# Minibinder variants against an EthD domain-containing protein

The target is an EthD domain-containing protein from the Terrabacteria group.

Target sequence: MLKLVVAYRHPTDIEEFERRYKQEHIDMARRIPHMSKIEFGKVVGLMDGSKAPYHRIAELYFPNQAELGKAASSAEAQAAIGHAADIASGGLDAMVVETED

Starting binder sequence: SPVERADVQLQGFVRELRELVIKAPEDGRASSKAQITMFFISAMLAQMSVDGSDPLTKRVVSETGAQLEAAQQDYRRRMAEAAARQ

Predicted structure:
């Protein structure tokens, strides 16, 4: 199984980021086709109580590379991922992870 | 054809990526969009490689793959140069 991990660095305006994320982005991301699962999380912090390097992490699961490719070619994925970049005022890191399961 | 349509779309992404890479060191949104555009190109090329082995498909994958690799190298270089100036 493969997953796309989108990790958002701390935004310049956290309230505006949270507003757009919750009110616009989550619904757009859920429309992405060919996913087996999607998870949205807000990073609480590091175990020592200090600030983590990321504010939010999204994990988009795909059964295999073929389904990931079909999703990436879809208008829904292009809109959702473009929107992610637009709201990511602090930047983001995007990576593909091969899961053990 | 599906391959020709994909080629047109990929060339649009490559053109946009080149512009975003130039802006990325000074603009976090451009940097984020560049990473996402690299992902789109990479995922589309991987899918095309699975779907077809005909000469046109192979040419598109090879040529666009080289363009993507060049843009990735340019992105890394520009980001490293900007970090060194800080």
């Amino acid at each position: 199984m493969l997953k796309l991990v989108v990790a958002y660095r701390h935004p310049t305006d956290i309230e505006e980021f949270e507003r757009r994320y919750k009110q616009e982005h989550i619904d757009m991301a859920r429309r992405i086709p060919h996913m087996s699962k999607i998870e949205f999380g807000k990073v609480v912090g590091l175990m020592d109580g200090s600030k983590a390097p990321y504010h939010r992490i999204a994990e988009l699961y795909f059964p295999n590379q073929a389904e990931l490719g079909k999703a990436a070619s879809s208008a829904e994925a292009q809109a959702a991922i473009g929107h992610a970049a637009d709201i990511a005022s602090g930047g983001l890191d995007a990576m593909v992870v091969e899961t053990e399961d | 054809s599906p391959v020709e349509r994909a080629d047109v779309q990929l060339q649009g992404f490559v053109r946009e990526l080149r512009e975003l890479v130039i802006k990325a060191p000074e603009d976090g949104r451009a940097s984020s969009k560049a990473q996402i555009t690299m992902f789109f190109i990479s995922a589309m090329l991987a899918q095309m490689s699975v779907d077809g082995s005909d000469p046109l498909t192979k040419r598109v994958v090879s040529e666009t793959g080289a363009q993507l690799e060049a843009a990735q190298q340019d992105y890394r270089r520009r980001m490293a140069e900007a970090a060194a100036r800080q």

All structures and binding effects here are predictions from modelled interfaces, not measurements.

## Trial 1: R to L at position 29, K to W at position 33

Compared with the starting binder, which serves as the reference, this pair is predicted to be damaging. Both changes replace positive side chains on the binder's second helix with hydrophobic ones. Neither design has a reliable placement on the target, so contacts cannot explain the result.

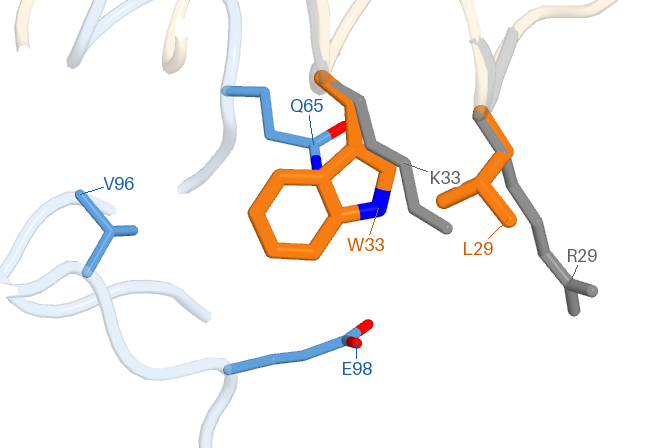
Binder changes R to L at 29 and K to W at 33 near target Q65, V96 and E98, with the old binder overlaid on the new pose (old side chains gray, new orange, target residues blue). These views use one predicted model apiece and draw its polar contacts as dashes; the discussion ignores those that don't recur across predictions.

## Trial 2: Q to T at position 9

The change is predicted to be tolerated, without benefit, and is not kept. Threonine leaves this first-helix position polar but shortens its reach. The binding pose remains uncertain.

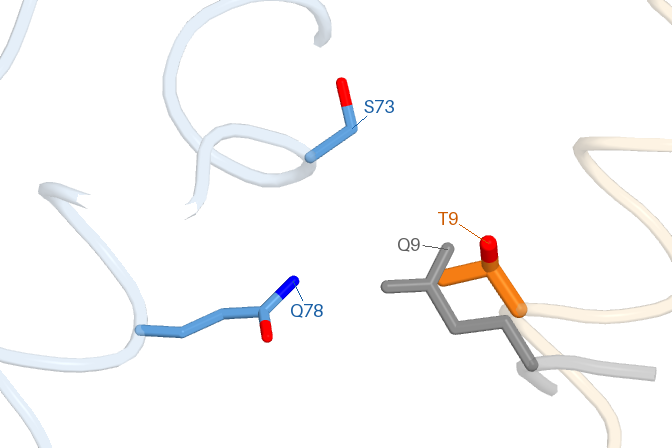
Binder Q to T at position 9, with target S73 and Q78.

## Trial 3: K to E at position 33, F to W at position 40

A damaging effect is predicted. One change reverses a charge and the other enlarges an aromatic ring, but without a dependable pose or separate trials, neither can be blamed.

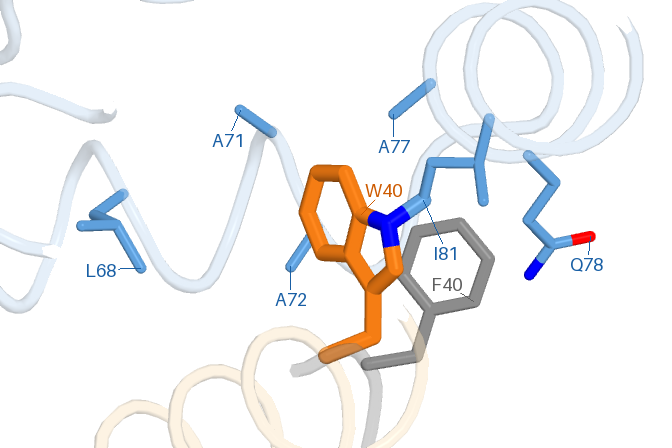
Binder F to W at position 40, with target A72, A77, Q78 and I81.

## Trial 4: A to G at position 46

This substitution is predicted to be neutral, so the reference stays. Glycine removes a methyl group and generally makes a helix more flexible, with no apparent cost here. Its contacts are unresolved.

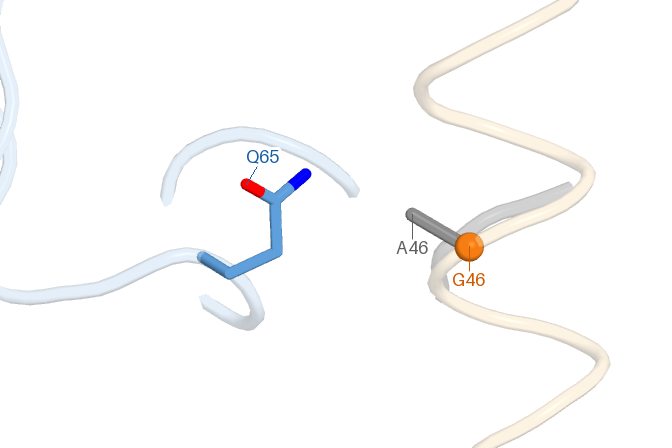
Binder A to G at position 46, beside target Q65.

## Trial 5: A to I at position 43, Q to F at position 47

Together these changes are predicted to be damaging. They add hydrophobic bulk one turn apart on the second helix and remove an amide capable of hydrogen bonding. Crowding is possible, though the placement is too uncertain to show it.

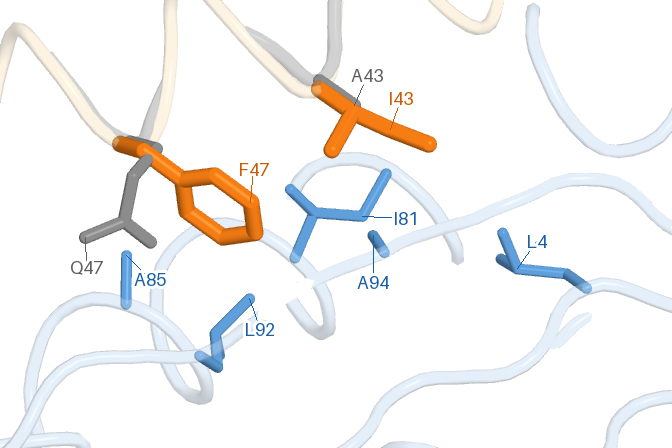
Binder A to I at 43 and Q to F at 47 near target L4, I81 and L92, with the old binder overlaid on the new pose.

## Trial 6: I to F at position 36

Phenylalanine is predicted to be tolerated, and is not carried forward. The position stays hydrophobic, and the larger ring does nothing to settle how the binder sits.

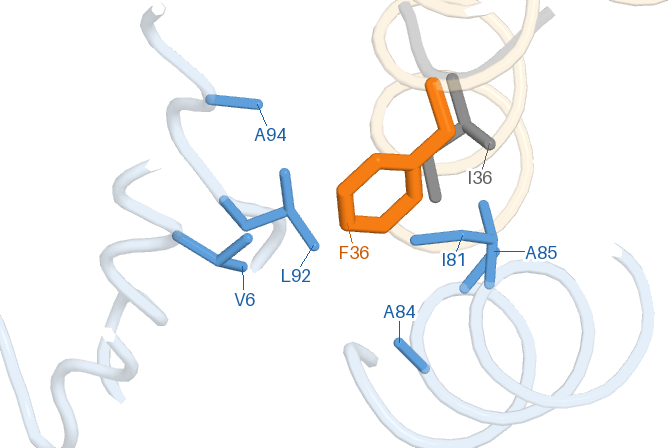
Binder I to F at position 36, with target V6, I81, A85 and L92.

## Trial 7: Q to T at position 9, Q to N at position 47

The prediction is essentially unchanged from the reference, which stays. Both binder glutamines become shorter polar residues, and no trustworthy contacts emerge.

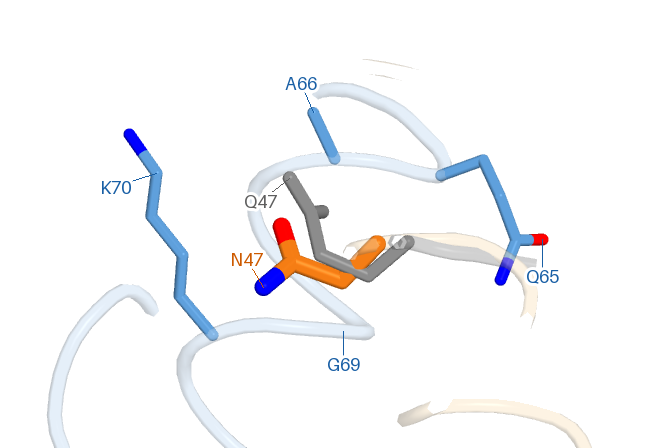
Binder Q to N at position 47, with target Q65, A66, G69 and K70.

## Trial 8: R to N at position 29

Asparagine here is predicted to be damaging. Because the change is made alone, it suggests that arginine's length, charge or preference for helices is useful. The uncertain poses cannot distinguish among these.

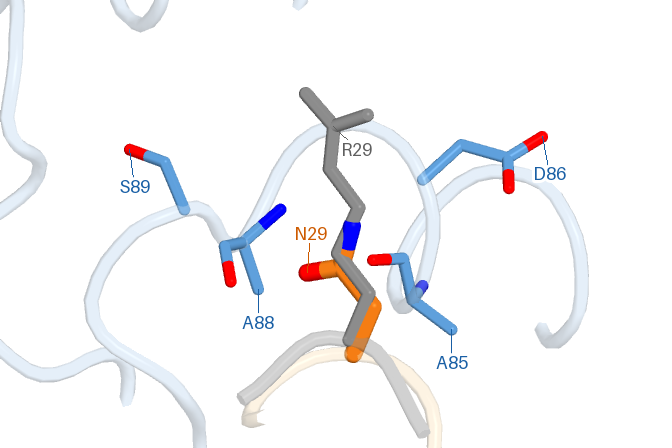
Binder R to N at position 29, with target A85, D86, A88 and S89.

## Trial 9: S to A at position 32, Q to I at position 47

This combination is predicted to be damaging. Both binder side chains lose their ability to form hydrogen bonds, but there is no reliable interface to show whether either loss matters.

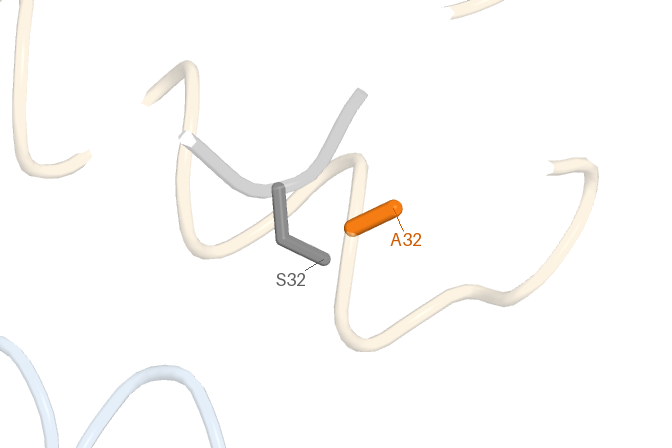
Binder S to A at position 32, with the old binder overlaid on the new pose and no target residue close enough to draw.

## Trial 10: I to L at position 36

Leucine is predicted to be advantageous, and this variant becomes the reference. Where the starting binder has no well-defined placement, binder L36 now rests against target I81 and L92.

Leucine matches isoleucine in size but branches farther from the backbone, which may suit both the helix and this hydrophobic patch. Since phenylalanine brings no gain in trial 6, shape seems to matter more than added bulk.

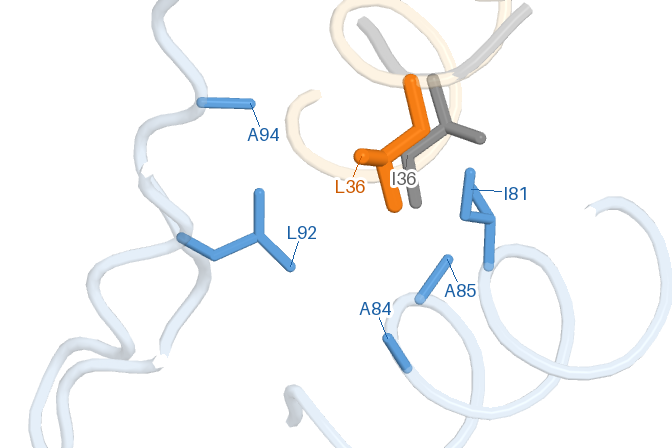
Binder I to L at position 36, with target I81, A85, L92 and A94.

## Trial 11: A to G at position 46, D to E at position 51

The pair is predicted to be advantageous, and both changes enter the reference. Binder A46 packs against target Q65, whereas G46 only grazes it. Binder D51 has no consistent partner, while the longer E51 just reaches target K70. Binder Q47 also gains packing against that lysine.

Glutamate may bring its negative charge closer to the lysine. Glycine alone is neutral in trial 4, but that is a different background, so the credit cannot be divided.

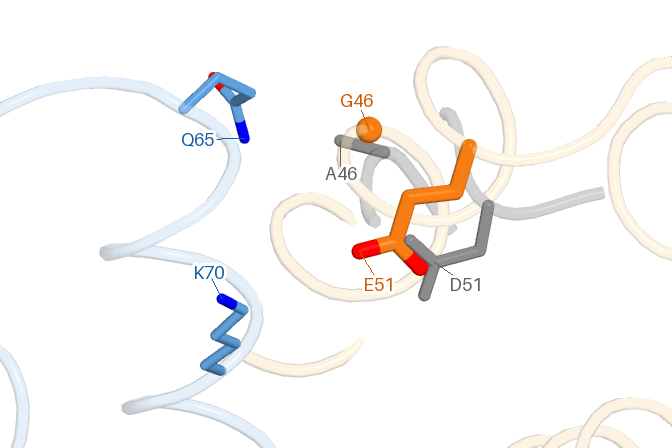
Binder A to G at 46 and D to E at 51, with target Q65 and K70.

## Trial 12: G to P at position 28

Proline is predicted to be strongly advantageous and is carried forward. Binder G28 brushes target A88 and G91, and P28 extends this light contact to S89 and G90 in the same loop. Elsewhere, binder Q47 loses its packing against target K70.

These small shifts hardly explain so large an effect. Proline restricts the backbone and often suits the beginning of a helix, so it may steady the binder beside the target loop.

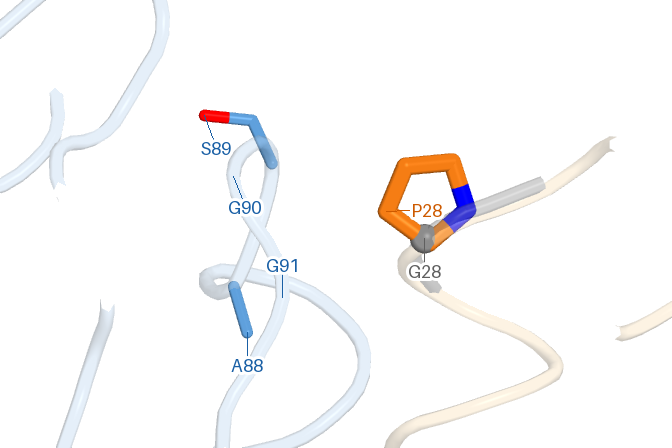
Binder G to P at position 28, with target A88, S89, G90 and G91.

## Trial 13: F to S at position 40

A strongly advantageous effect is predicted, and serine joins the reference. Binder F40 lies against target A72, A77, Q78 and I81. S40 gives up that packing for a hydrogen bond to target Q78. Meanwhile, binder P28 settles onto target G90, and binder K33 onto target I81 and G82.

The ring may act as a wedge, with a small polar residue letting the helix sit closer. A side chain that touches much of the target is therefore not necessarily helpful.

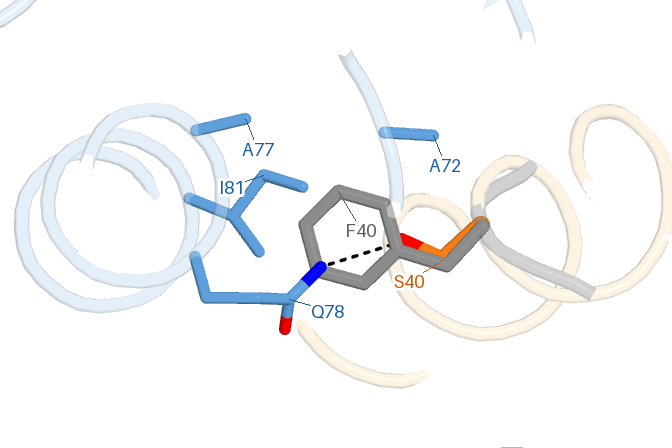
Binder F to S at position 40, with target A72, A77, Q78 and I81.

## Trial 14: S to Y at position 32, S to I at position 40

These changes are predicted to be severely damaging. Binder S32 fits against target A85 and L92 and hydrogen bonds to the L92 backbone, whereas Y32 leans on target G91. Binder I40 meets target I81 but cannot keep the hydrogen bond to Q78.

Binder Q9, P28 and R29 also lose packing against target S73, G90 and S89, respectively. The larger side chains may displace the binder, though neither is isolated here. The reference keeps both serines.

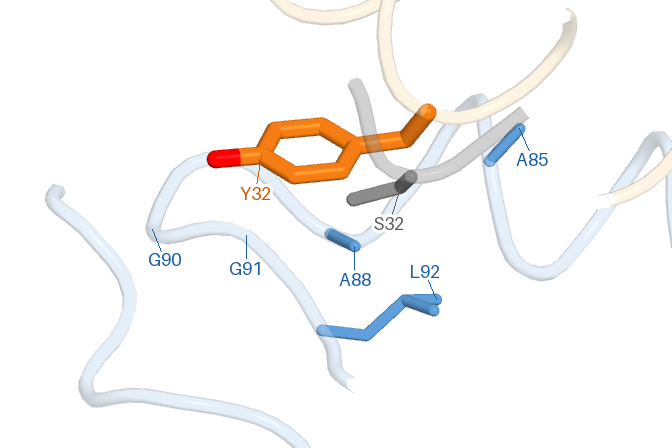
Binder S to Y at position 32, with target A85, G91 and L92.

## Trial 15: S to F at position 40, Q to Y at position 47

The aromatic pair is predicted to be highly damaging. Binder F40 regains its earlier packing in place of the hydrogen bond to target Q78. Like Q47, binder Y47 contacts target A66 and G69, but it packs against K70 instead of bonding to its backbone. Binder Q9 loses packing against target S73, as does binder K33 against target I81 and G82.

Restoring phenylalanine reverses trial 13 and could account for the decline alone, leaving tyrosine's own effect unclear.

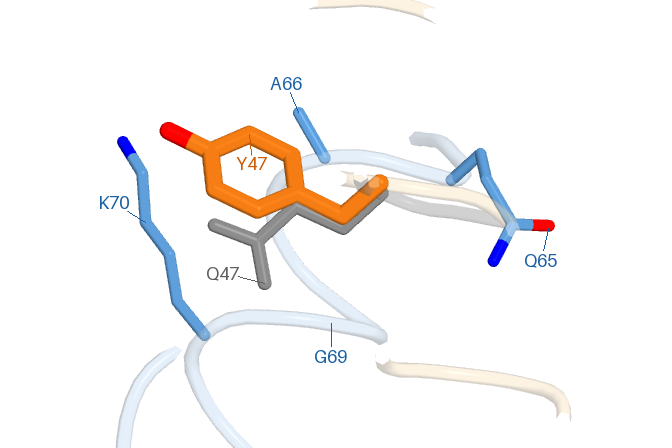
Binder Q to Y at position 47, with target Q65, A66, G69 and K70.

## Trial 16: S to Y at position 32, Q to T at position 47

A severely damaging result is predicted. Binder Y32 spreads across target A85, A88, G91 and L92 but lacks serine's bond to the L92 backbone. Binder T47 keeps contact with target A66, loses G69, and bonds to the backbone of Q65 instead of K70.

Binder R29 gains a salt bridge to target D86, and the backbone of binder A43 bonds to target Q65. However, binder P28, R29 and K33 lose packing against target G90, S89 and I81, respectively. The resemblance to trial 14 suggests that tyrosine is too large for this spot, although it is never tried alone.

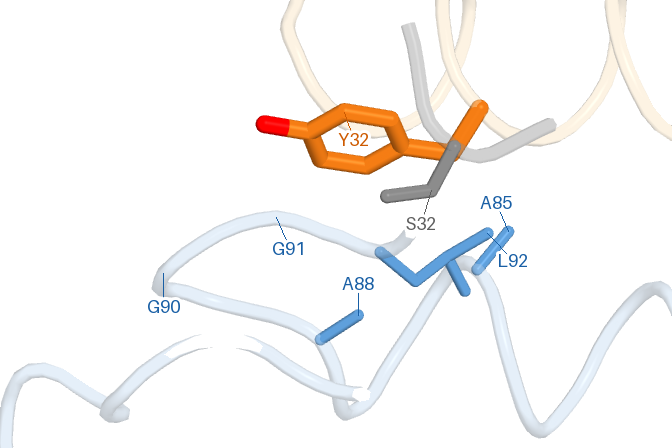
Binder S to Y at position 32, with target A85, A88, G90, G91 and L92.

## Trial 17: Q to E at position 11

Glutamate is predicted to be tolerated, and the reference is unchanged. Neither side chain makes lasting contact with the target from this first-helix position, which probably explains why the added charge matters little.

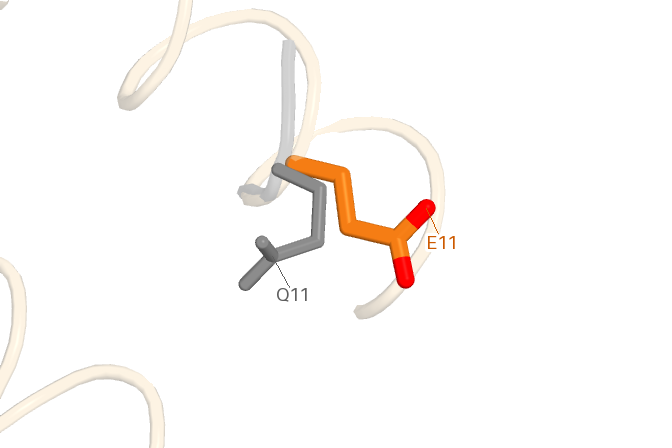
Binder Q to E at position 11, with no target residue close enough to draw.

## Final design and target preferences

The best design is the reference from trial 13, predicted to bind far better than the start. It carries G to P at position 28, I to L at 36, F to S at 40, A to G at 46 and D to E at 51.

Final binder sequence: SPVERADVQLQGFVRELRELVIKAPEDPRASSKAQLTMFSISAMLGQMSVEGSDPLTKRVVSETGAQLEAAQQDYRRRMAEAAARQ

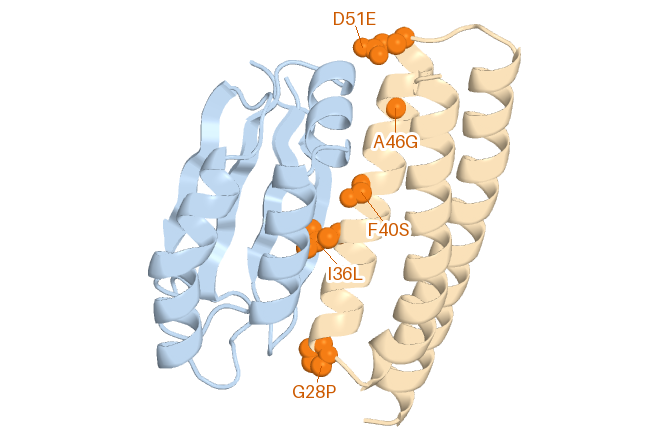
The final complex, with the target pale blue, the binder pale orange and side chains that differ from the start as orange spheres.

The predictions favor an interface carried by the binder's second helix, with a hydrophobic center. Binder L36 meets target I81 and L92. Binder F39, never varied, covers target L4, L68, A72 and V96, while binder A43 and M44 meet target L68 and S73. From the first helix, Q9 and F13 add contacts with target S73 and Q78.

Around this center, the predictions favor small polar residues at binder positions 32 and 40, bonding to the target's L92 backbone and to Q78. Binder Q35 reaches the backbone of target L92 and A94, and binder Q47 that of K70. Near the target loop, the preferred binder residues are proline at 28 and arginine at 29, with K33 lying along the adjacent target helix. Binder G46 and E51 are favored as a pair.

The clearest things to avoid are phenylalanine at 40, glycine at 28 and asparagine at 29. Tyrosine at 32, loss of lysine at 33 and large hydrophobic residues at 47 also appear unfavorable, though that evidence comes only from paired changes.